# Helical minibinder changes against a cytokinin riboside 5'-monophosphate phosphoribohydrolase

A phenylalanine on one of the target's β-strands lay at the heart of this site, part of a hydrophobic patch bordered by lysines. The target was a cytokinin riboside 5'-monophosphate phosphoribohydrolase from Alphaproteobacteria, and the binder was a 69-residue helical miniprotein. All structures, and all calls on whether a change helped, hurt or preserved binding, came from computation rather than measurement.

Target sequence: MIKFKSFKVCVFCGSKSGNDENYIKIAFKIGKELSKKKYSVIYGGGKIGLMGALAEGVTSNKGNLFSIIPKYFQNKDVISKNSNKIIFTKDFYERKKMMINSADIFLVLPGGFGTLDELFEVLSLNQLNIIKKKVVLLNTNNFWNSLKVLIKDLKKNGFLYTKENIIFKNSVSKTIEFIESNYNNK

Starting binder: MSLREKIEEFEERVHDHSGMVEFFRNAMKVALENGNEDAYEQLREWLRELRAEGRELKREYAELLREAQ

Modelled complex:
């Protein structure tokens, strides 16, 4: 019996809840919908905020969840216990490298500088053709509109020199639909 | 379930198993590059278990194909 499909979705999102309860609800729904598709979810292992809600969503439908966490946090009460497998890395650099190399596609939910750090590493690697993996941002309540403007300005001023493989979607259903279309092309 | 449907289901399971093998191999590569012996050994053990499951799956598939002759 096949438990999980070969497709691996890495999710970057905030470790806090933000100022709108919809962020938490969206993260939970994303986790649940990815699990319904039997995709494996890779994330940073946090137990609170959008990260925690994502993990709860994945496990609510008995999904496959991989956590990649720096060993520094191994004995701290910040790790979600919902993961099927936990991989401890030596530092944040190994964590980010392992998450990026292991994923087939990236999904970005609302978050802060940690989420942006992860996003910009993927975009930079795509621009250099070191990887060729799509990044979809769930633009809930226009959260990412300032990023759209920033990207447009970078392009206008000649600082984007290859396709960045960045996609914006406005709903959970459109996001899942896009991810599924990329599974069929893998 | 028809024989064709059974064959297609097994082929999908083999494909999905191969994808999970690649996940662990890629993670092991990163661990090795970073000198992370603990992660490497844990991933290697998980991969060994997964490969044992894959060998059983492949035997079942081969038997199904022989029955289809």
């Amino acid at each position: 019996m096949i438990k999980f499909k070969s497709f691996k979705v890495c999710v970057f999102c905030g470790s806090k809840s933000g100022n709108d309860e919809n962020y938490i609800k969206i993260a939970f729904k994303i986790g649940k919908e990815l699990s319904k598709k039997k995709y494996s979810v890779i994330y940073g292992g946090g137990k609170i905020g959008l990260m925690g809600a994502l993990a709860e969503g994945v496990t609510s439908n008995k999904g496959n969840l991989f956590s990649i966490i720096p060993k520094y946090f191994q004995n701290k009460d910040v790790i979600s216990k919902n993961s099927n497998k936990i991989i401890f890395t030596k530092d944040f650099y190994e964590r980010k490298k392992m998450m990026i190399n292991s994923a087939d596609i990236f999904l970005v939910l609302p978050g802060g500088f940690g989420t942006l750090d992860e996003l910009f590493e993927v975009l930079s690697l795509n621009q250099l053709n070191i990887i060729k993996k799509k990044v979809v941002l769930l633009n809930t309540n226009n959260f990412w509109n300032s990023l759209k403007v920033l990207i447009k300005d970078l392009k206008k001023n000649g600082f984007l020199y290859t396709k960045e493989n960045i996609i914006f979607k406005n709903s959970v259903s459109k996001t899942i639909e896009f991810i599924e279309s990329n599974y069929n092309n893998k | 379930m028809s024989l064709r449907e059974k064959i297609e289901e097994f082929e999908e399971r083999v494909h999905d198993h191969s994808g999970m093998v690649e996940f662990f191999r890629n993670a092991m590569k990163v661990a090795l590059e970073n000198g992370n012996e603990d992660a490497y050994e844990q991933l290697r053990e998980w991969l060994r278990e997964l490969r044992a499951e894959g060998r059983e799956l492949k035997r079942e598939y081969a038997e199904l194909l022989r029955e289809a002759q």

The binder's first helix ran across the patch, while the following loop and second helix met the target around Lys71 and Lys85 to Glu94. Each mutant was made from, and compared with, the best design so far, called the parent.

## Aspartate 16 to phenylalanine

The first mutant changed aspartate 16 to phenylalanine in the binder's first helix. The aspartate had rested against target Lys5 and hydrogen-bonded to the backbone of Ser6. We would expect this mutant to bind far more weakly than the parent. It could not be placed reliably on the target, perhaps in part because a phenyl ring cannot replace that hydrogen bond.

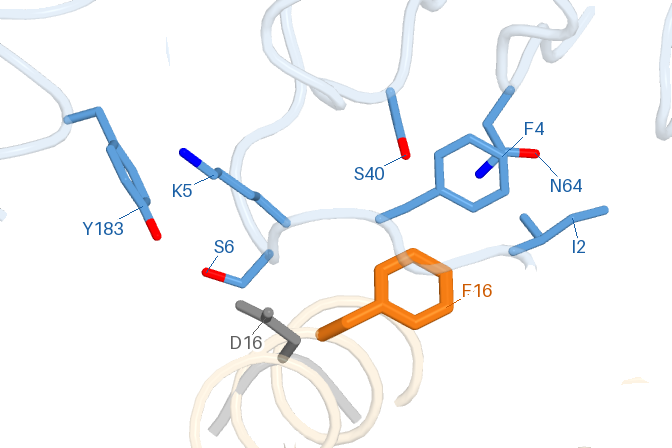
Aspartate 16 to phenylalanine near target Phe4, Lys5 and Ser6, with the old side chain gray, the new one orange and target residues blue. Only one of the repeated predictions is pictured each time, with dashes for its possible hydrogen bonds; the discussion ignores those that don't recur across predictions.

## Glutamate 33 to isoleucine

Binder Glu33, late in the first helix, formed a salt bridge with target Lys97 and was replaced by isoleucine. Predicted affinity fell far below the parent's. No dependable binding arrangement emerged, and the likely cost was leaving the lysine without its oppositely charged partner.

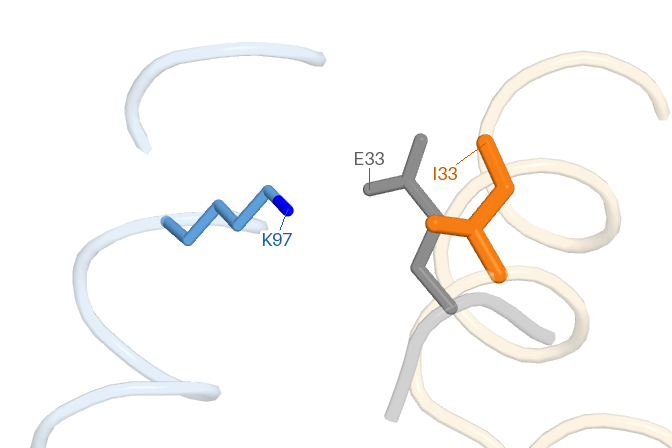
Glutamate 33 to isoleucine beside target Lys97.

## Valine 30 to isoleucine

Changing valine 30 to isoleucine added one carbon where the binder's first helix met target Lys97, Met98 and Asn101. The computed verdict was beneficial, and this mutant became the parent.

Ile30 touched the same residues, probably filling the space against the methionine and the lysine's hydrocarbon stem more fully. Elsewhere, binder Asn34 gained a hydrogen bond to target Glu94, while binder Phe23 lost contact with target Ile42.

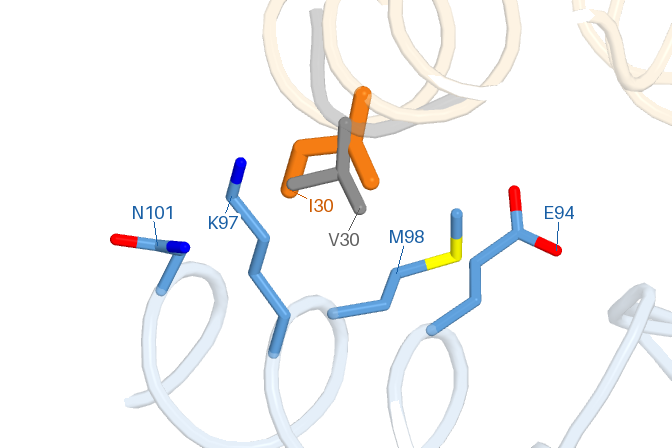
Valine 30 to isoleucine among target Glu94, Lys97, Met98 and Asn101.

## Aspartate 16 to phenylalanine, alongside Ile30

Aspartate 16 to phenylalanine was tried again in the new parent, where the aspartate lay against target Lys5 and Ser6 and hydrogen-bonded to both the serine's side chain and its backbone. Against the target, the mutant was predicted to perform worse than the parent.

The ring lay against target Phe4, Lys5 and Ser6, and binder Glu9 picked up backbone hydrogen bonds to target Met1 and Ile2. These additions apparently did not repay the loss of the bonds to Ser6.

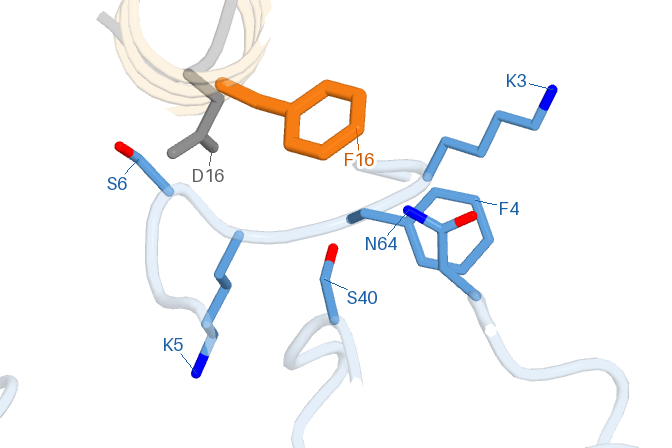
Aspartate 16 to phenylalanine in the Ile30 design, near target Phe4, Lys5 and Ser6.

## Asparagine 34 to serine

Asparagine 34 to serine shortened the side chain at the end of the binder's first helix. The asparagine had touched and hydrogen-bonded to target Glu94, while its backbone bonded to Lys90. The computed effect on binding was essentially flat, and the parent was kept.

Serine preserved the backbone bond and the contact with Glu94 but lost the hydrogen bond to it. That bond therefore seemed dispensable, and an unlikely explanation for the earlier gain from Ile30.

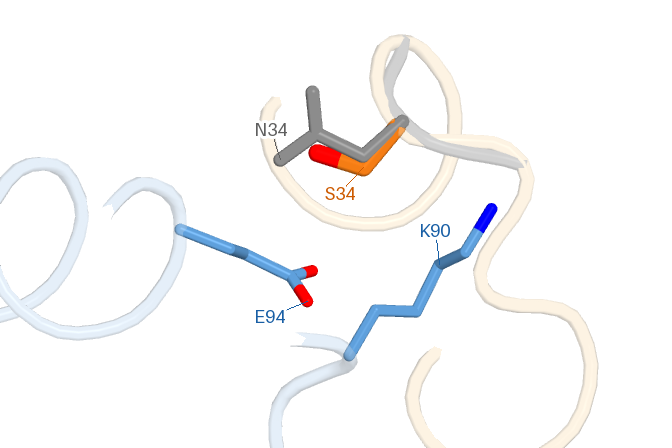
Asparagine 34 to serine beside target Lys90 and Glu94.

## Tryptophan 46 to isoleucine

In the binder's second helix, Trp46 leaned on target Lys85 and was exchanged for isoleucine. Binding was expected to be much weaker than the parent's. The modelled complex was too uncertain to interpret, but a short, branched side chain plausibly could not cover the lysine's stem as the broad indole ring had.

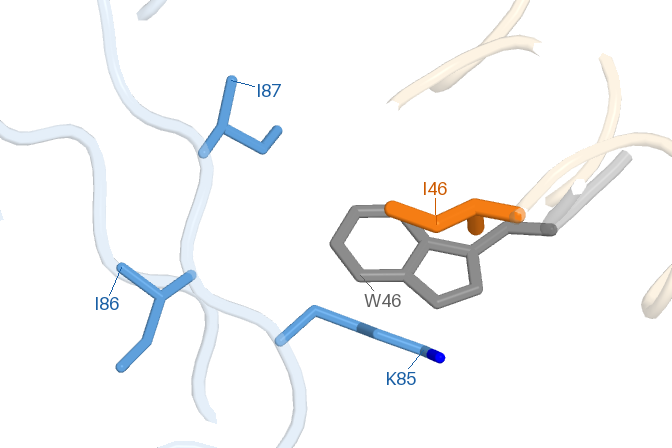
Tryptophan 46 to isoleucine near target Lys85, Ile86 and Ile87.

## Glutamate 12 to glutamine

Glutamate 12 to glutamine removed a charge from the binder's first helix, at a residue hydrogen-bonded to target Tyr183. The mutant's modelled affinity was lower than the parent's.

Glutamine kept the bond to Tyr183. Binder Asn34 lost its hydrogen bond to target Glu94, but the serine mutant had tolerated that loss. Weaker attraction to the target's lysine-rich N-terminal segment was a more plausible cause.

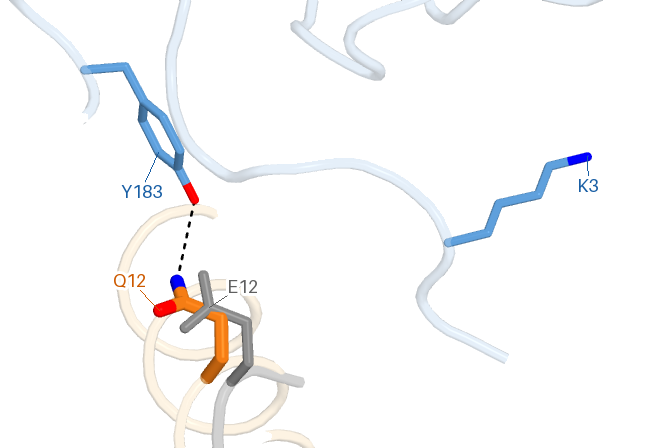
Glutamate 12 to glutamine near target Lys3 and Tyr183.

## Aspartate 16 to serine

Aspartate 16 to serine put a small, neutral polar group where the binder had touched target Lys5 and hydrogen-bonded to Ser6. The change was predicted to be strongly detrimental.

Binder Ser16 touched only Lys5, although binder Trp46 gained contact with target Ile87. Both serine and phenylalanine had thus forfeited the bonds to Ser6, suggesting that the position needed the reach and hydrogen-bond acceptors of aspartate, and perhaps its charge.

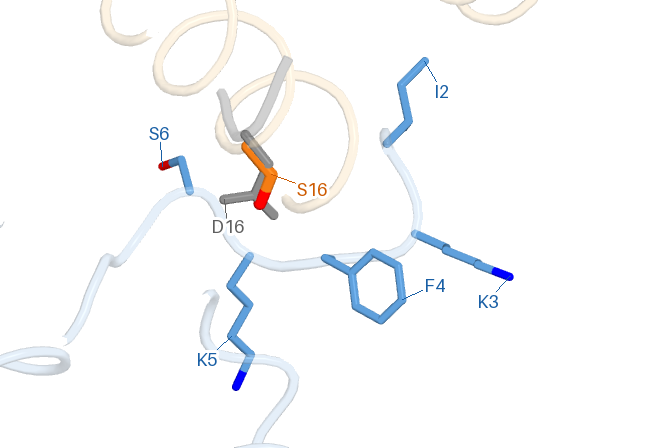
Aspartate 16 to serine near target Phe4, Lys5 and Ser6.

## Phenylalanine 23 to glutamine

Midway along the binder's first helix, Phe23 sat against target Lys8, Phe66 and Ser102. With phenylalanine 23 changed to glutamine, the binder performed far worse than the parent in the predictions. It found no convincing position on the target, probably because a flexible, polar amide was a poor substitute for a nonpolar ring beside Phe66.

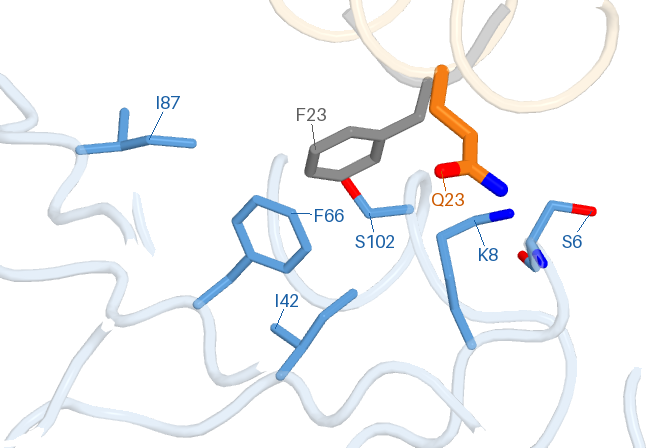
Phenylalanine 23 to glutamine, with the mutant laid onto the parent's pose, near target Lys8, Ile42, Phe66 and Ser102.

## Phenylalanine 24 to glutamine

The neighboring binder ring contacted target Phe66 and Lys85. For phenylalanine 24 to glutamine, the computed outcome was strongly negative for binding. Again the binder's placement was uncertain, which suggested that covering Phe66 took both phenylalanines.

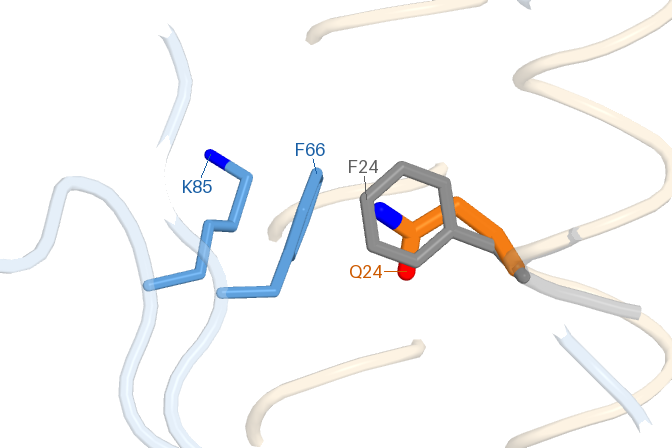
Phenylalanine 24 to glutamine beside target Phe66 and Lys85.

## Tryptophan 46 to glycine

Tryptophan 46 to glycine removed the binder side chain that lay against target Lys85. We would expect far weaker binding than with the parent. No trustworthy complex resulted. As with isoleucine, the indole's broad surface was gone, and glycine may also have loosened the helix.

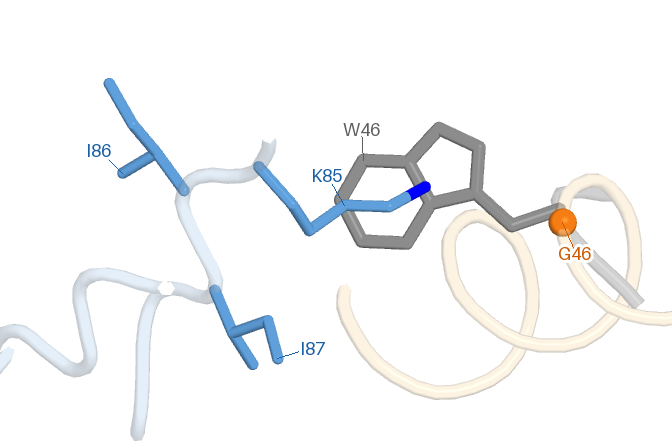
Tryptophan 46 to glycine near target Lys85, Ile86 and Ile87.

## Phenylalanine 23 to tyrosine

Phenylalanine 23 to tyrosine added a hydroxyl to the binder ring that met target Lys8, Phe66 and Ser102. Affinity appeared, by computation, to be much lower than the parent's.

The binder adopted a different pose. Tyr23 now hydrogen-bonded to target Ser17 and the backbone of Gly49, and touched target Ile24, Gly52, Ala53 and Glu56. Taken with the glutamine result, this suggested that the original pocket disfavored polar groups, even on an aromatic ring.

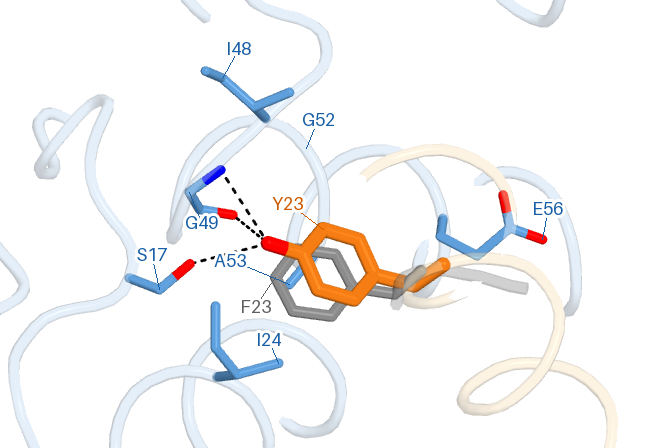
Phenylalanine 23 to tyrosine, with the parent laid onto the new pose, near target Ser17, Ile24, Gly49 and Glu56.

## Tryptophan 46 to tyrosine

Tryptophan 46 to tyrosine placed a smaller aromatic group where the binder met target Lys85. The modelled verdict was heavily detrimental.

Tyrosine retained that contact and added a hydrogen bond to the backbone of target Ile86, so the contacts alone did not explain the drop. All three replacements were smaller than tryptophan, which pointed to a need for the indole's size and shape.

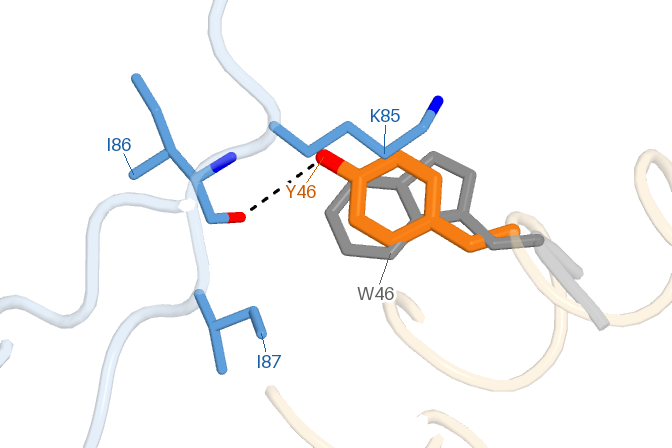
Tryptophan 46 to tyrosine near target Lys85, Ile86 and Ile87.

## Glutamate 53 to glutamine

Binder Glu53, in the second helix, only grazed target Met1 and was changed to glutamine. The mutant was predicted to fare worse against the target than the parent.

Gln53 settled against target Ile2, which offered no clear reason for the decline. As at position 12, losing a negative charge near the target's basic N-terminal segment may have mattered.

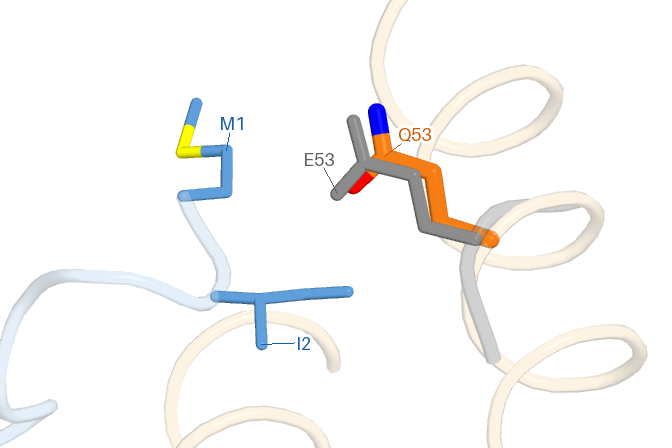
Glutamate 53 to glutamine near target Met1 and Ile2.

## Glutamate 37 to threonine

Glutamate 37 to threonine altered a residue at the start of the binder's second helix that had no lasting contact with the target. Computed binding was about level with that of the parent, which was retained. Threonine likewise stayed clear of the target, suggesting that the value of a negative charge depended on its location.

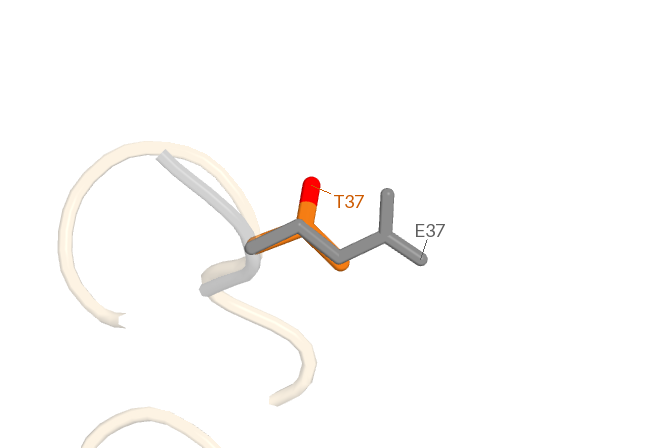
Glutamate 37 to threonine, with no target residue close enough to be drawn.

## Alanine 27 to leucine

Alanine 27 to leucine enlarged a side chain between binder Phe23 and Ile30, where the methyl group had only just reached target Met98. Binding was expected to be stronger than the parent's, and the change was kept.

Leu27 nestled against target Met98 and Ser102. It probably filled a gap left by alanine, making the helix's hydrophobic face more continuous.

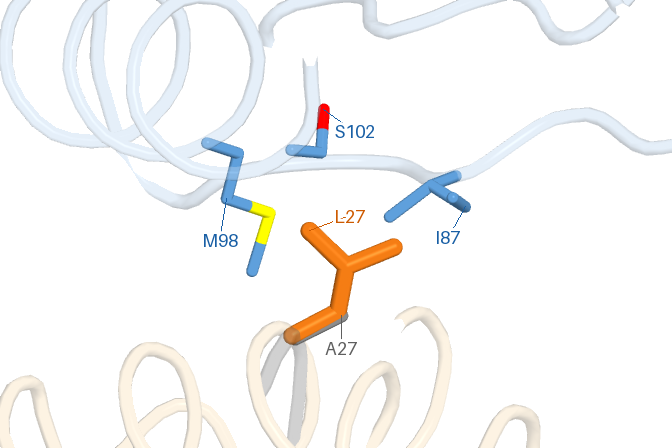
Alanine 27 to leucine near target Ile87, Met98 and Ser102.

## The resulting design

The best design carried valine 30 to isoleucine and alanine 27 to leucine. It was predicted to bind far better than the starting binder, with a confidently modelled interface. In that model, binder Phe23 again touched target Ile42, Trp46 reached target Ile87 as well as Lys85, and Glu12 formed a salt bridge with target Lys5.

Final binder: MSLREKIEEFEERVHDHSGMVEFFRNLMKIALENGNEDAYEQLREWLRELRAEGRELKREYAELLREAQ

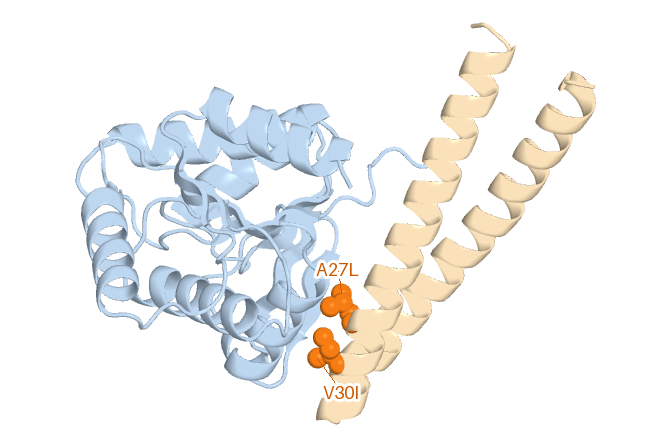
The whole final complex, with the target pale blue, the binder pale orange and the changed side chains, Leu27 and Ile30, as orange spheres.

## What this target wants from a binder

The predictions favored a continuous nonpolar face on the binder's first helix: phenylalanines at 23 and 24 against target Phe66, with leucine at 27 and isoleucine at 30 against target Met98. On the second helix, they favored tryptophan at 46 over target Lys85 and Ile87.

Around that core, they favored acidic binder residues: Asp16 bonded to target Ser6, Glu33 paired with target Lys97, and Glu12 and Glu53 near the target's N-terminal segment. Binder positions 34 and 37 tolerated serine and threonine, respectively. Binder Met20, Asn36, Asp38 and Leu43 also contacted the target but were never varied.

The changes to avoid, by these predictions, were adding polar groups at 23 or 24, shrinking Trp46 and neutralizing the acids tested at the interface. Both predicted gains came from enlarging a small hydrophobic side chain that already faced target Met98.